# Substitutions in a minibinder against a Fructilactobacillus DUF72 protein

Target, a DUF72 domain-containing protein from Fructilactobacillus: MIKIGLATWTDHPYLSEQHKPKITLPEYTDFFPIVEVDSPFYAIPKVEWVQKWVSDVPDDFQFIVKANSKMTKTPMQNQLELSDEELEKLFVRFKEAFQQMIDTGKLASFLFQFPPSFACNQTNIQYLRQIRQWMGKLPLSIEFRNSSWAGPEIGKDAADFLSSLKMTEVVVDEPHQLYNGVPFAPVITNRNFVYLRLHGQNEAAWAKGTRERYRYRYSKLELERIAKVAVELSQSADEVAIIFNNNTGKAAAKNAIQLQEILHLKGNQQAAMQLDLF

Starting minibinder, 65 residues: MSKIDEVREFMEIFLPGIEPEDVEEFLNALDRYGKLDLLKSPEDIMKFYSFYADDPEKFEKFLKK

Predicted structure:
Amino acid sequence: MIKIGLATWTDHPYLSEQHKPKITLPEYTDFFPIVEVDSPFYAIPKVEWVQKWVSDVPDDFQFIVKANSKMTKTPMQNQLELSDEELEKLFVRFKEAFQQMIDTGKLASFLFQFPPSFACNQTNIQYLRQIRQWMGKLPLSIEFRNSSWAGPEIGKDAADFLSSLKMTEVVVDEPHQLYNGVPFAPVITNRNFVYLRLHGQNEAAWAKGTRERYRYRYSKLELERIAKVAVELSQSADEVAIIFNNNTGKAAAKNAIQLQEILHLKGNQQAAMQLDLF
Amino acid sequence: MSKIDEVREFMEIFLPGIEPEDVEEFLNALDRYGKLDLLKSPEDIMKFYSFYADDPEKFEKFLKK
Repeated sequence: MIKIGLATWTDHPYLSEQHKPKITLPEYTDFFPIVEVDSPFYAIPKVEWVQKWVSDVPDDFQFIVKANSKMTKTPMQNQLELSDEELEKLFVRFKEAFQQMIDTGKLASFLFQFPPSFACNQTNIQYLRQIRQWMGKLPLSIEFRNSSWAGPEIGKDAADFLSSLKMTEVVVDEPHQLYNGVPFAPVITNRNFVYLRLHGQNEAAWAKGTRERYRYRYSKLELERIAKVAVELSQSADEVAIIFNNNTGKAAAKNAIQLQEILHLKGNQQAAMQLDLF
Repeated sequence: MSKIDEVREFMEIFLPGIEPEDVEEFLNALDRYGKLDLLKSPEDIMKFYSFYADDPEKFEKFLKK
């Protein structure tokens, strides 16, 4: 089972006949069976917003929800350092905001995308254990940006550790520079859910920390290579989710549709060739 | 298109699910203290909205000086 989707549903003019700057969630679901919701990184949504999102999608539609920046200890301007007690309360508040999405079976995973400062050390390993404890049995996906988690001596041990916590290690496609970015290294740490995030290969902009880092258009050859990897992973995993985050130049939606075509997946209006295989 | 209309459009795109009344509630909070000029860039919009959403009471105290 391979599911392709985008980061956010709104910012994809390619999906509209009129190329509108804002796509509605119902419109998005005509093209993709899964979406990654990134805005919670900045602000936990109101319960009413999440209730509307859940009501706007088909029963089998899936959300990936990005954890708040405080939950990943990501520095932001004006962000106060939280005590352990305050942080635990934030985890409770975050879960409560998404409770209906969880209860209706529409939550695929919570994405914990850590900053480059989150290096492999005992403190950060213990924090991953704390996250598992605070989140209970909820599905979790972990994205590292610090290459210390991917080294030749540590990468297998890190994968085994995440497996022991039933956490999906996110497979990223991104530039990798000293301490910022990790190599593309397909791995299965949770047979239930494999998660690829495609940021693009804009090496020139990567180190700047701006949204220009995601200005990238995948070529057909790159998409064919990704498709082969996804098929191989799908032989050993229940679900493989592929999320395009290369959207500063609005390339994500077109690239995602191209990958659906390469894989012969059913988009509601774009990938009908899946039916021809049966 | 006014500067405030550009802020509204950005917020609706970046904060999926936000309703026009939620956008106006935030803008009105700033306007009550003459602080709309704090919203100079997309980064400022996200910074102040994050602060507002995180703790509205502390945000209001910040606006008062």

The site combines target aromatics (W9, Y42, W49) with charged residues (D11, K46, K70). The binder's first helix meets target T10, D11, P21 and Y42, and the following loop lies against W9, T10 and W49. Its second helix pairs with target K46, and its third reaches Y42, A43, K70 and R93.

All structures and outcomes here come from computation rather than experiment. Each design is made from, and compared with, the best one so far, called the template.

1. The substitution is E to V at position 9, in the binder's first helix, where the glutamate only grazes target P21. The design ranks worse than the starting template and is dropped. It has no reliable modelled placement on the target. Valine favors helices less than glutamate does and also removes a charge, either of which could matter.

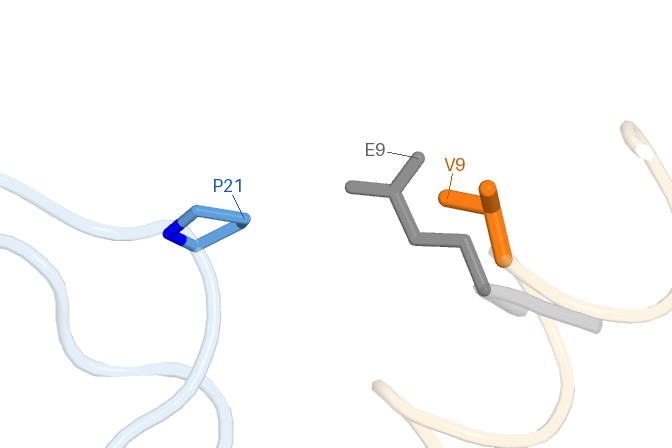
E to V at position 9 near target P21, with the old side chain gray, the new one orange and the target's residues blue. Dashes in these pictures mark polar contacts in a single prediction; the text follows the consensus of the predictions, so the two can differ.

2. The same glutamate beside target P21 is replaced by an aromatic residue, E to F at position 9. This design also underperforms in silico, and its placement is uncertain. Two differently shaped hydrophobic residues both lose ground, which suggests that this peripheral position prefers a polar or acidic side chain.

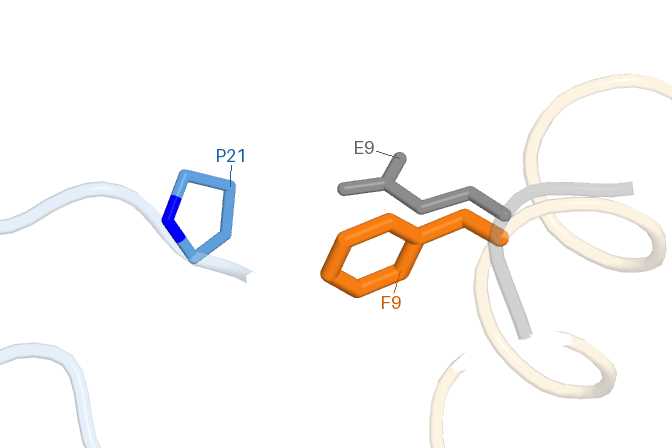
E to F at position 9, shown with target P21.

3. The substitution is K to S at position 47, in the third helix, where the lysine lightly brushes target Q77 and N78. The design ranks far better and becomes the template. The serine rests against target M76, and elsewhere binder E12 gains a salt bridge to target K22. A short, neutral side chain probably lets the helix settle against this target loop more easily than a long, charged one.

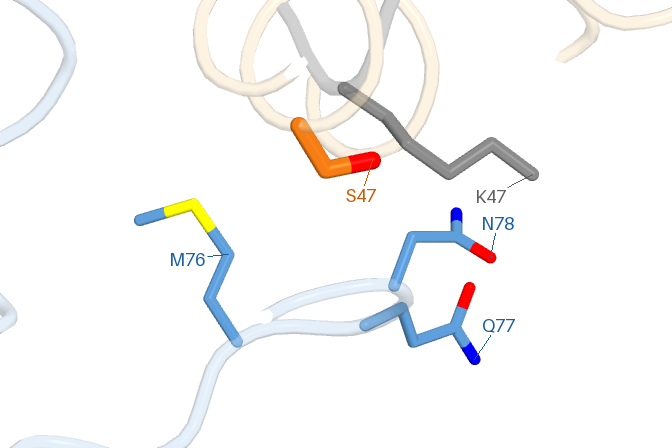
K to S at position 47, shown with target M76, Q77 and N78.

4. This design carries F to Y at position 14, in the first helix, where the template's ring lies against target D11. It ranks worse, so the phenylalanine stays. The tyrosine keeps that packing and adds hydrogen bonds to target D11 and K250, while binder E19 comes against target W49. These gains do not explain the result, though the new bonds may fail to repay the cost of stripping water from the polar groups.

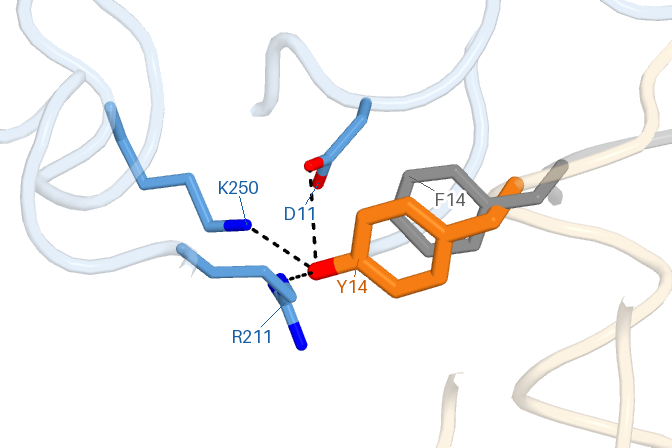
F to Y at position 14, shown with target D11, R211 and K250.

5. The substitution is D to S at position 54, where the third-helix aspartate forms a salt bridge with target K70. The design underperforms the template by a wide margin, and no dependable arrangement of the complex emerges. Serine is polar but neutral, so the missing charge pair is the likely cause.

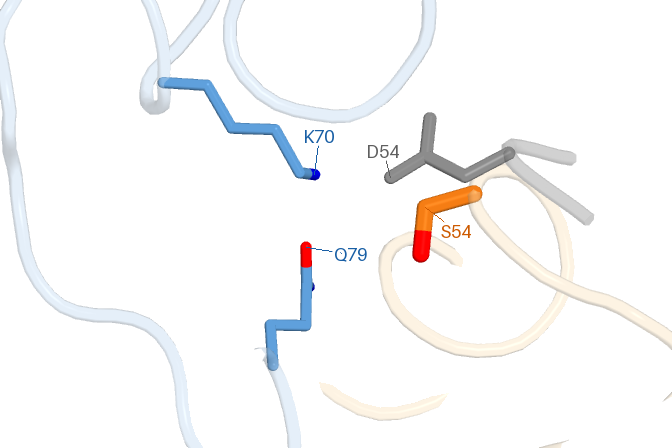
D to S at position 54, shown with target K70 and Q79.

6. Three substitutions come together: G to Q at position 17, I to A at position 18 and S to K at position 47. In the binder's loop, G17 skims target W9, W49 and W53, and I18 leans on W49, while in its third helix S47 meets target M76. The design ranks far worse and cannot be placed with confidence. Restoring the lysine undoes the gain of design 3 and plausibly contributes, but its share cannot be separated from that of the loop changes.

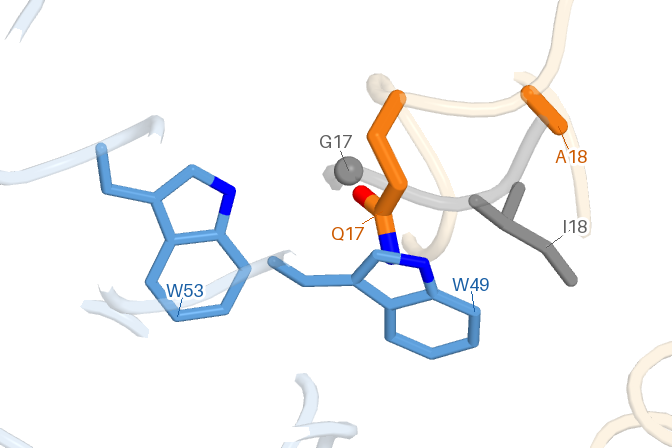
G to Q at position 17 and I to A at position 18, shown with target W49 and W53.

7. Here G to Q at position 17 stands alone, replacing the loop glycine that skims target W9, W49 and W53. The design again ranks far worse, with no trustworthy placement, so this substitution is enough for a large loss. Glycine needs little room and adopts backbone angles that other residues resist, and a side chain here probably forces the loop to rearrange.

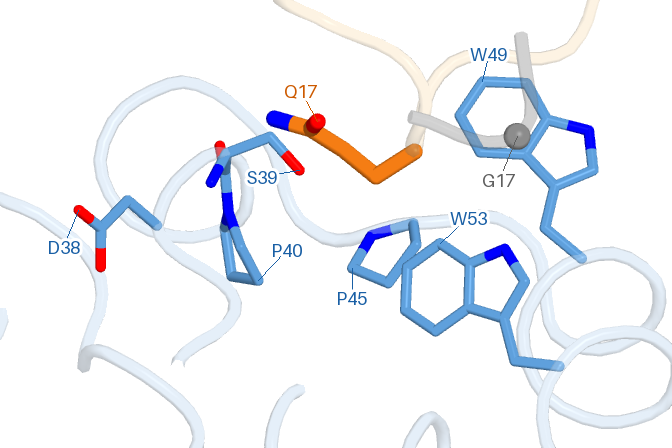
G to Q at position 17, laid onto the template's pose, with target D38, S39, P40, P45, W49 and W53.

8. The binder's loop receives L to V at position 15, P to I at position 16 and I to V at position 18. The leucine grazes target S39, the proline lies against target W9 and T10, and the original isoleucine meets target W49. In silico the design underperforms heavily. Its position on the target is unresolved, leaving no contacts to interpret. Several side chains that branch next to the backbone may together distort the loop, but no single one can be blamed.

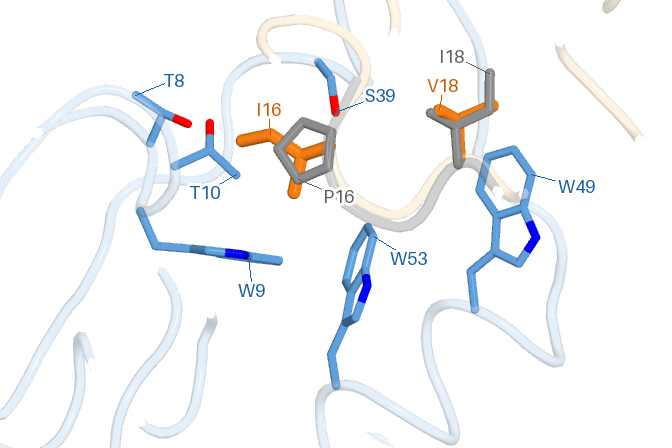
P to I at position 16 and I to V at position 18, shown with target T8, W9, T10, S39, W49 and W53.

9. The substitutions are G to M at position 17, Y to I at position 49 and D to W at position 54. The glycine borders the target's tryptophans, the third-helix tyrosine rests on target A43, and the aspartate pairs with target K70. The result ranks far worse and yields no reliable complex. Losing both the glycine and the charge pair probably hurts, as designs 7 and 5 suggest, while the effect at position 49 is unknown.

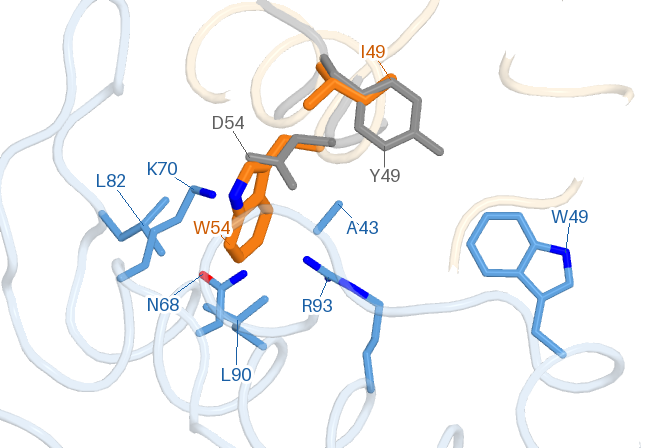
D to W at position 54 and Y to I at position 49, laid onto the template's pose, with target residues including A43, W49, K70 and R93.

10. The substitution is D to A at position 54, again replacing the partner of target K70. This design ranks far worse, with an uncertain placement. Alanine suits helices well, so its loss alongside serine's points to the missing carboxylate rather than a weakened helix.

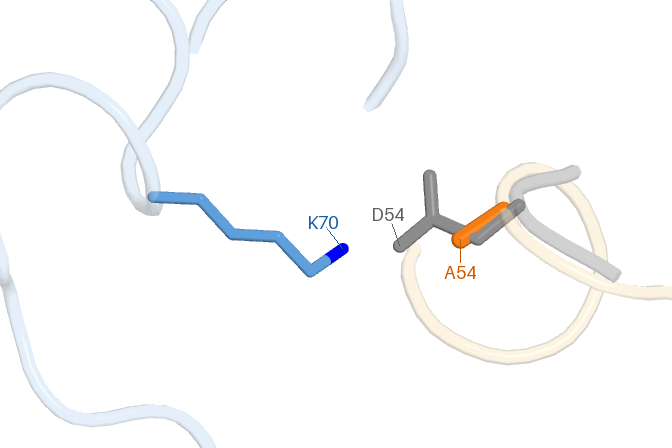
D to A at position 54, shown with target K70.

11. This design combines I to E at position 13, F to I at position 14 and D to N at position 22. Binder I13 has a backbone hydrogen bond to target T10 and lies against target D11 and K22. Binder F14 also meets D11, and binder D22, in the second helix, pairs with target K46 and touches target W49. The template far outperforms this design. The new glutamate keeps the backbone bond but sits near the like charge of target D11, the new isoleucine makes only glancing contacts, and the asparagine has no steady partner. Binder E12 gains a backbone bond to target K22, and binder L15 and P16 engage target S39, but binder I18, S47 and Y49 lose their packing. Repulsion, the missing ring and the lost salt bridge may all contribute.

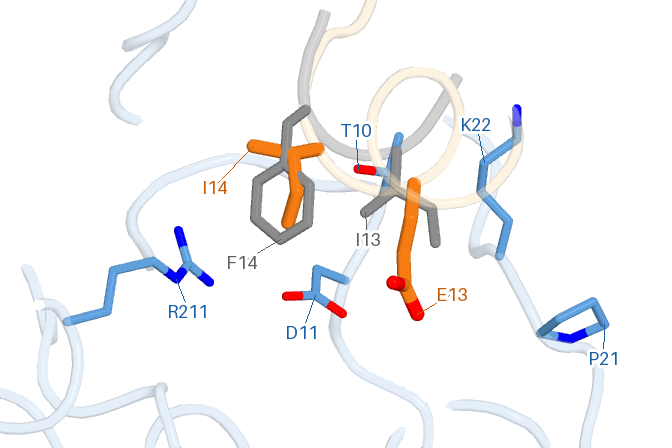
I to E at position 13 and F to I at position 14, shown with target T10, D11, P21, K22 and R211.

12. The substitutions are F to Y at position 14, G to V at position 17 and K to D at position 58. The phenylalanine meets target D11, the glycine skims the target's tryptophans, and the lysine, in the fourth helix, lies against target L80. The design ranks far worse and has no dependable placement. Designs 4 and 7 make the first two substitutions plausible causes, so little can be inferred about position 58.

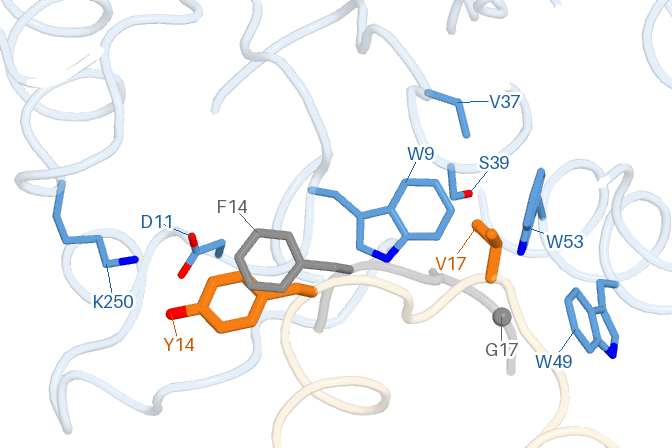
F to Y at position 14 and G to V at position 17, laid onto the template's pose, with target residues including W9, D11, W49, W53 and K250.

13. This design carries E to K at position 12, S to A at position 47 and F to I at position 51. The first-helix glutamate pairs with target K22, while the third-helix serine and phenylalanine rest on target M76 and N78, respectively. It underperforms by a large margin in silico. The lysine only grazes target K22, the alanine just brushes target M76 and Q77, and the isoleucine still meets N78. Binder S50, D54 and F62 gain contacts with target Q79, R93 and N78, but binder D22 and K58 no longer pack against target W49 and L80. Charge reversal opposite a lysine is a likely cost, though it is not tested alone.

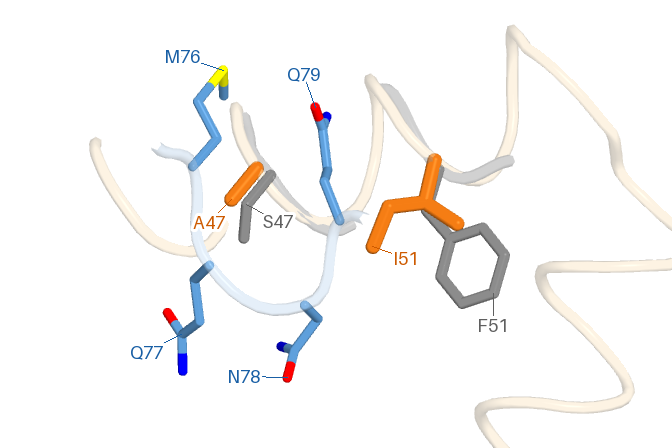
F to I at position 51 and S to A at position 47, shown with target M76, Q77, N78 and Q79.

14. The substitutions are P to I at position 16, E to D at position 19 and L to V at position 27. The loop proline lies against target W9 and T10, whereas the loop glutamate and second-helix leucine have no lasting target contact. The design ranks better and becomes the template, with all three carried forward. The isoleucine fits against target W9 and W53 and makes a backbone hydrogen bond to target S39. The aspartate forms a salt bridge with target K46 and a hydrogen bond to target W49, and the valine stays out of contact. Binder E12 adds packing against target K22, and binder P42 and E43 engage target R211, while binder I18 and D22 release target W49. A hydrophobic side chain among tryptophans and a short acid beside a lysine both seem well matched, but neither is isolated. The same isoleucine appears in design 8, so its value may depend on its neighbors.

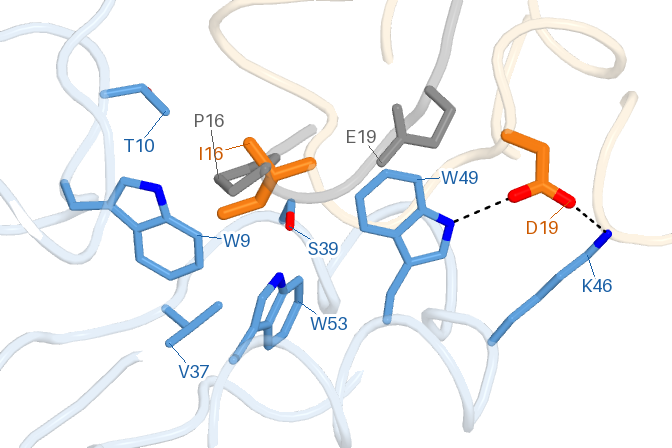
P to I at position 16 and E to D at position 19, shown with target W9, T10, V37, S39, K46, W49 and W53.

15. The new template receives G to Q at position 17, where the glycine now lightly touches target P45, K46, W49 and W53. The design ranks far worse and is dropped. The glutamine lies against target S39, P45 and W53 and hydrogen bonds to S39 and the backbone of target A43. Binder I16 and S47 also gain contacts with target T10 and Q77. However, I16 loses its backbone bond to S39, and binder D19 and E12 lose their packing against target K46 and K22. The glutamine probably makes room for itself by displacing the loop, consistent with design 7.

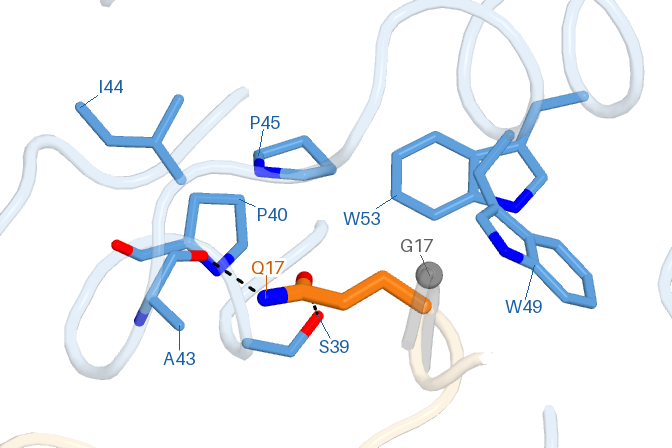
G to Q at position 17, shown with target S39, P40, A43, I44, P45, W49 and W53.

Design 14 is the best overall. With S47, I16, D19 and V27, it ranks far better than the starting binder and has a confidently predicted interface.

Final sequence: MSKIDEVREFMEIFLIGIDPEDVEEFVNALDRYGKLDLLKSPEDIMSFYSFYADDPEKFEKFLKK

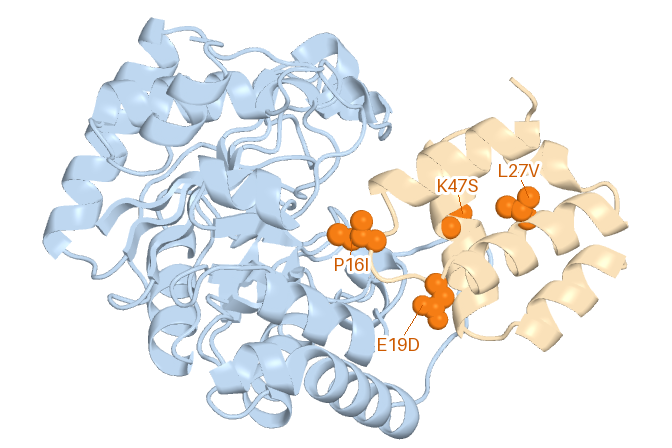
The whole final complex, with the target pale blue, the binder pale orange and the side chains that differ from the start as orange spheres.

The predictions favor a binder that sets acidic side chains opposite the target's lysines: binder D54 at target K70, binder E12 at target K22, and binder D19 and D22 at target K46. The evidence is most direct for position 54. They also favor glycine at binder position 17, phenylalanine at 14 and a small serine at 47, beside target M76. Hydrophobic packing completes the modelled interface, with binder I16 against target W9 and W53, binder I13 against target D11 and P21, and binder M46 and Y49 against target Y42 and A43.

The predictions disfavor a neutral residue at binder position 54, a side chain at 17, lysine at 47, tyrosine at 14 and hydrophobic residues at 9. Combined substitutions also suggest avoiding like charges opposite target D11 and K22. Extra hydrogen bonds alone do not ensure better predicted binding at this site.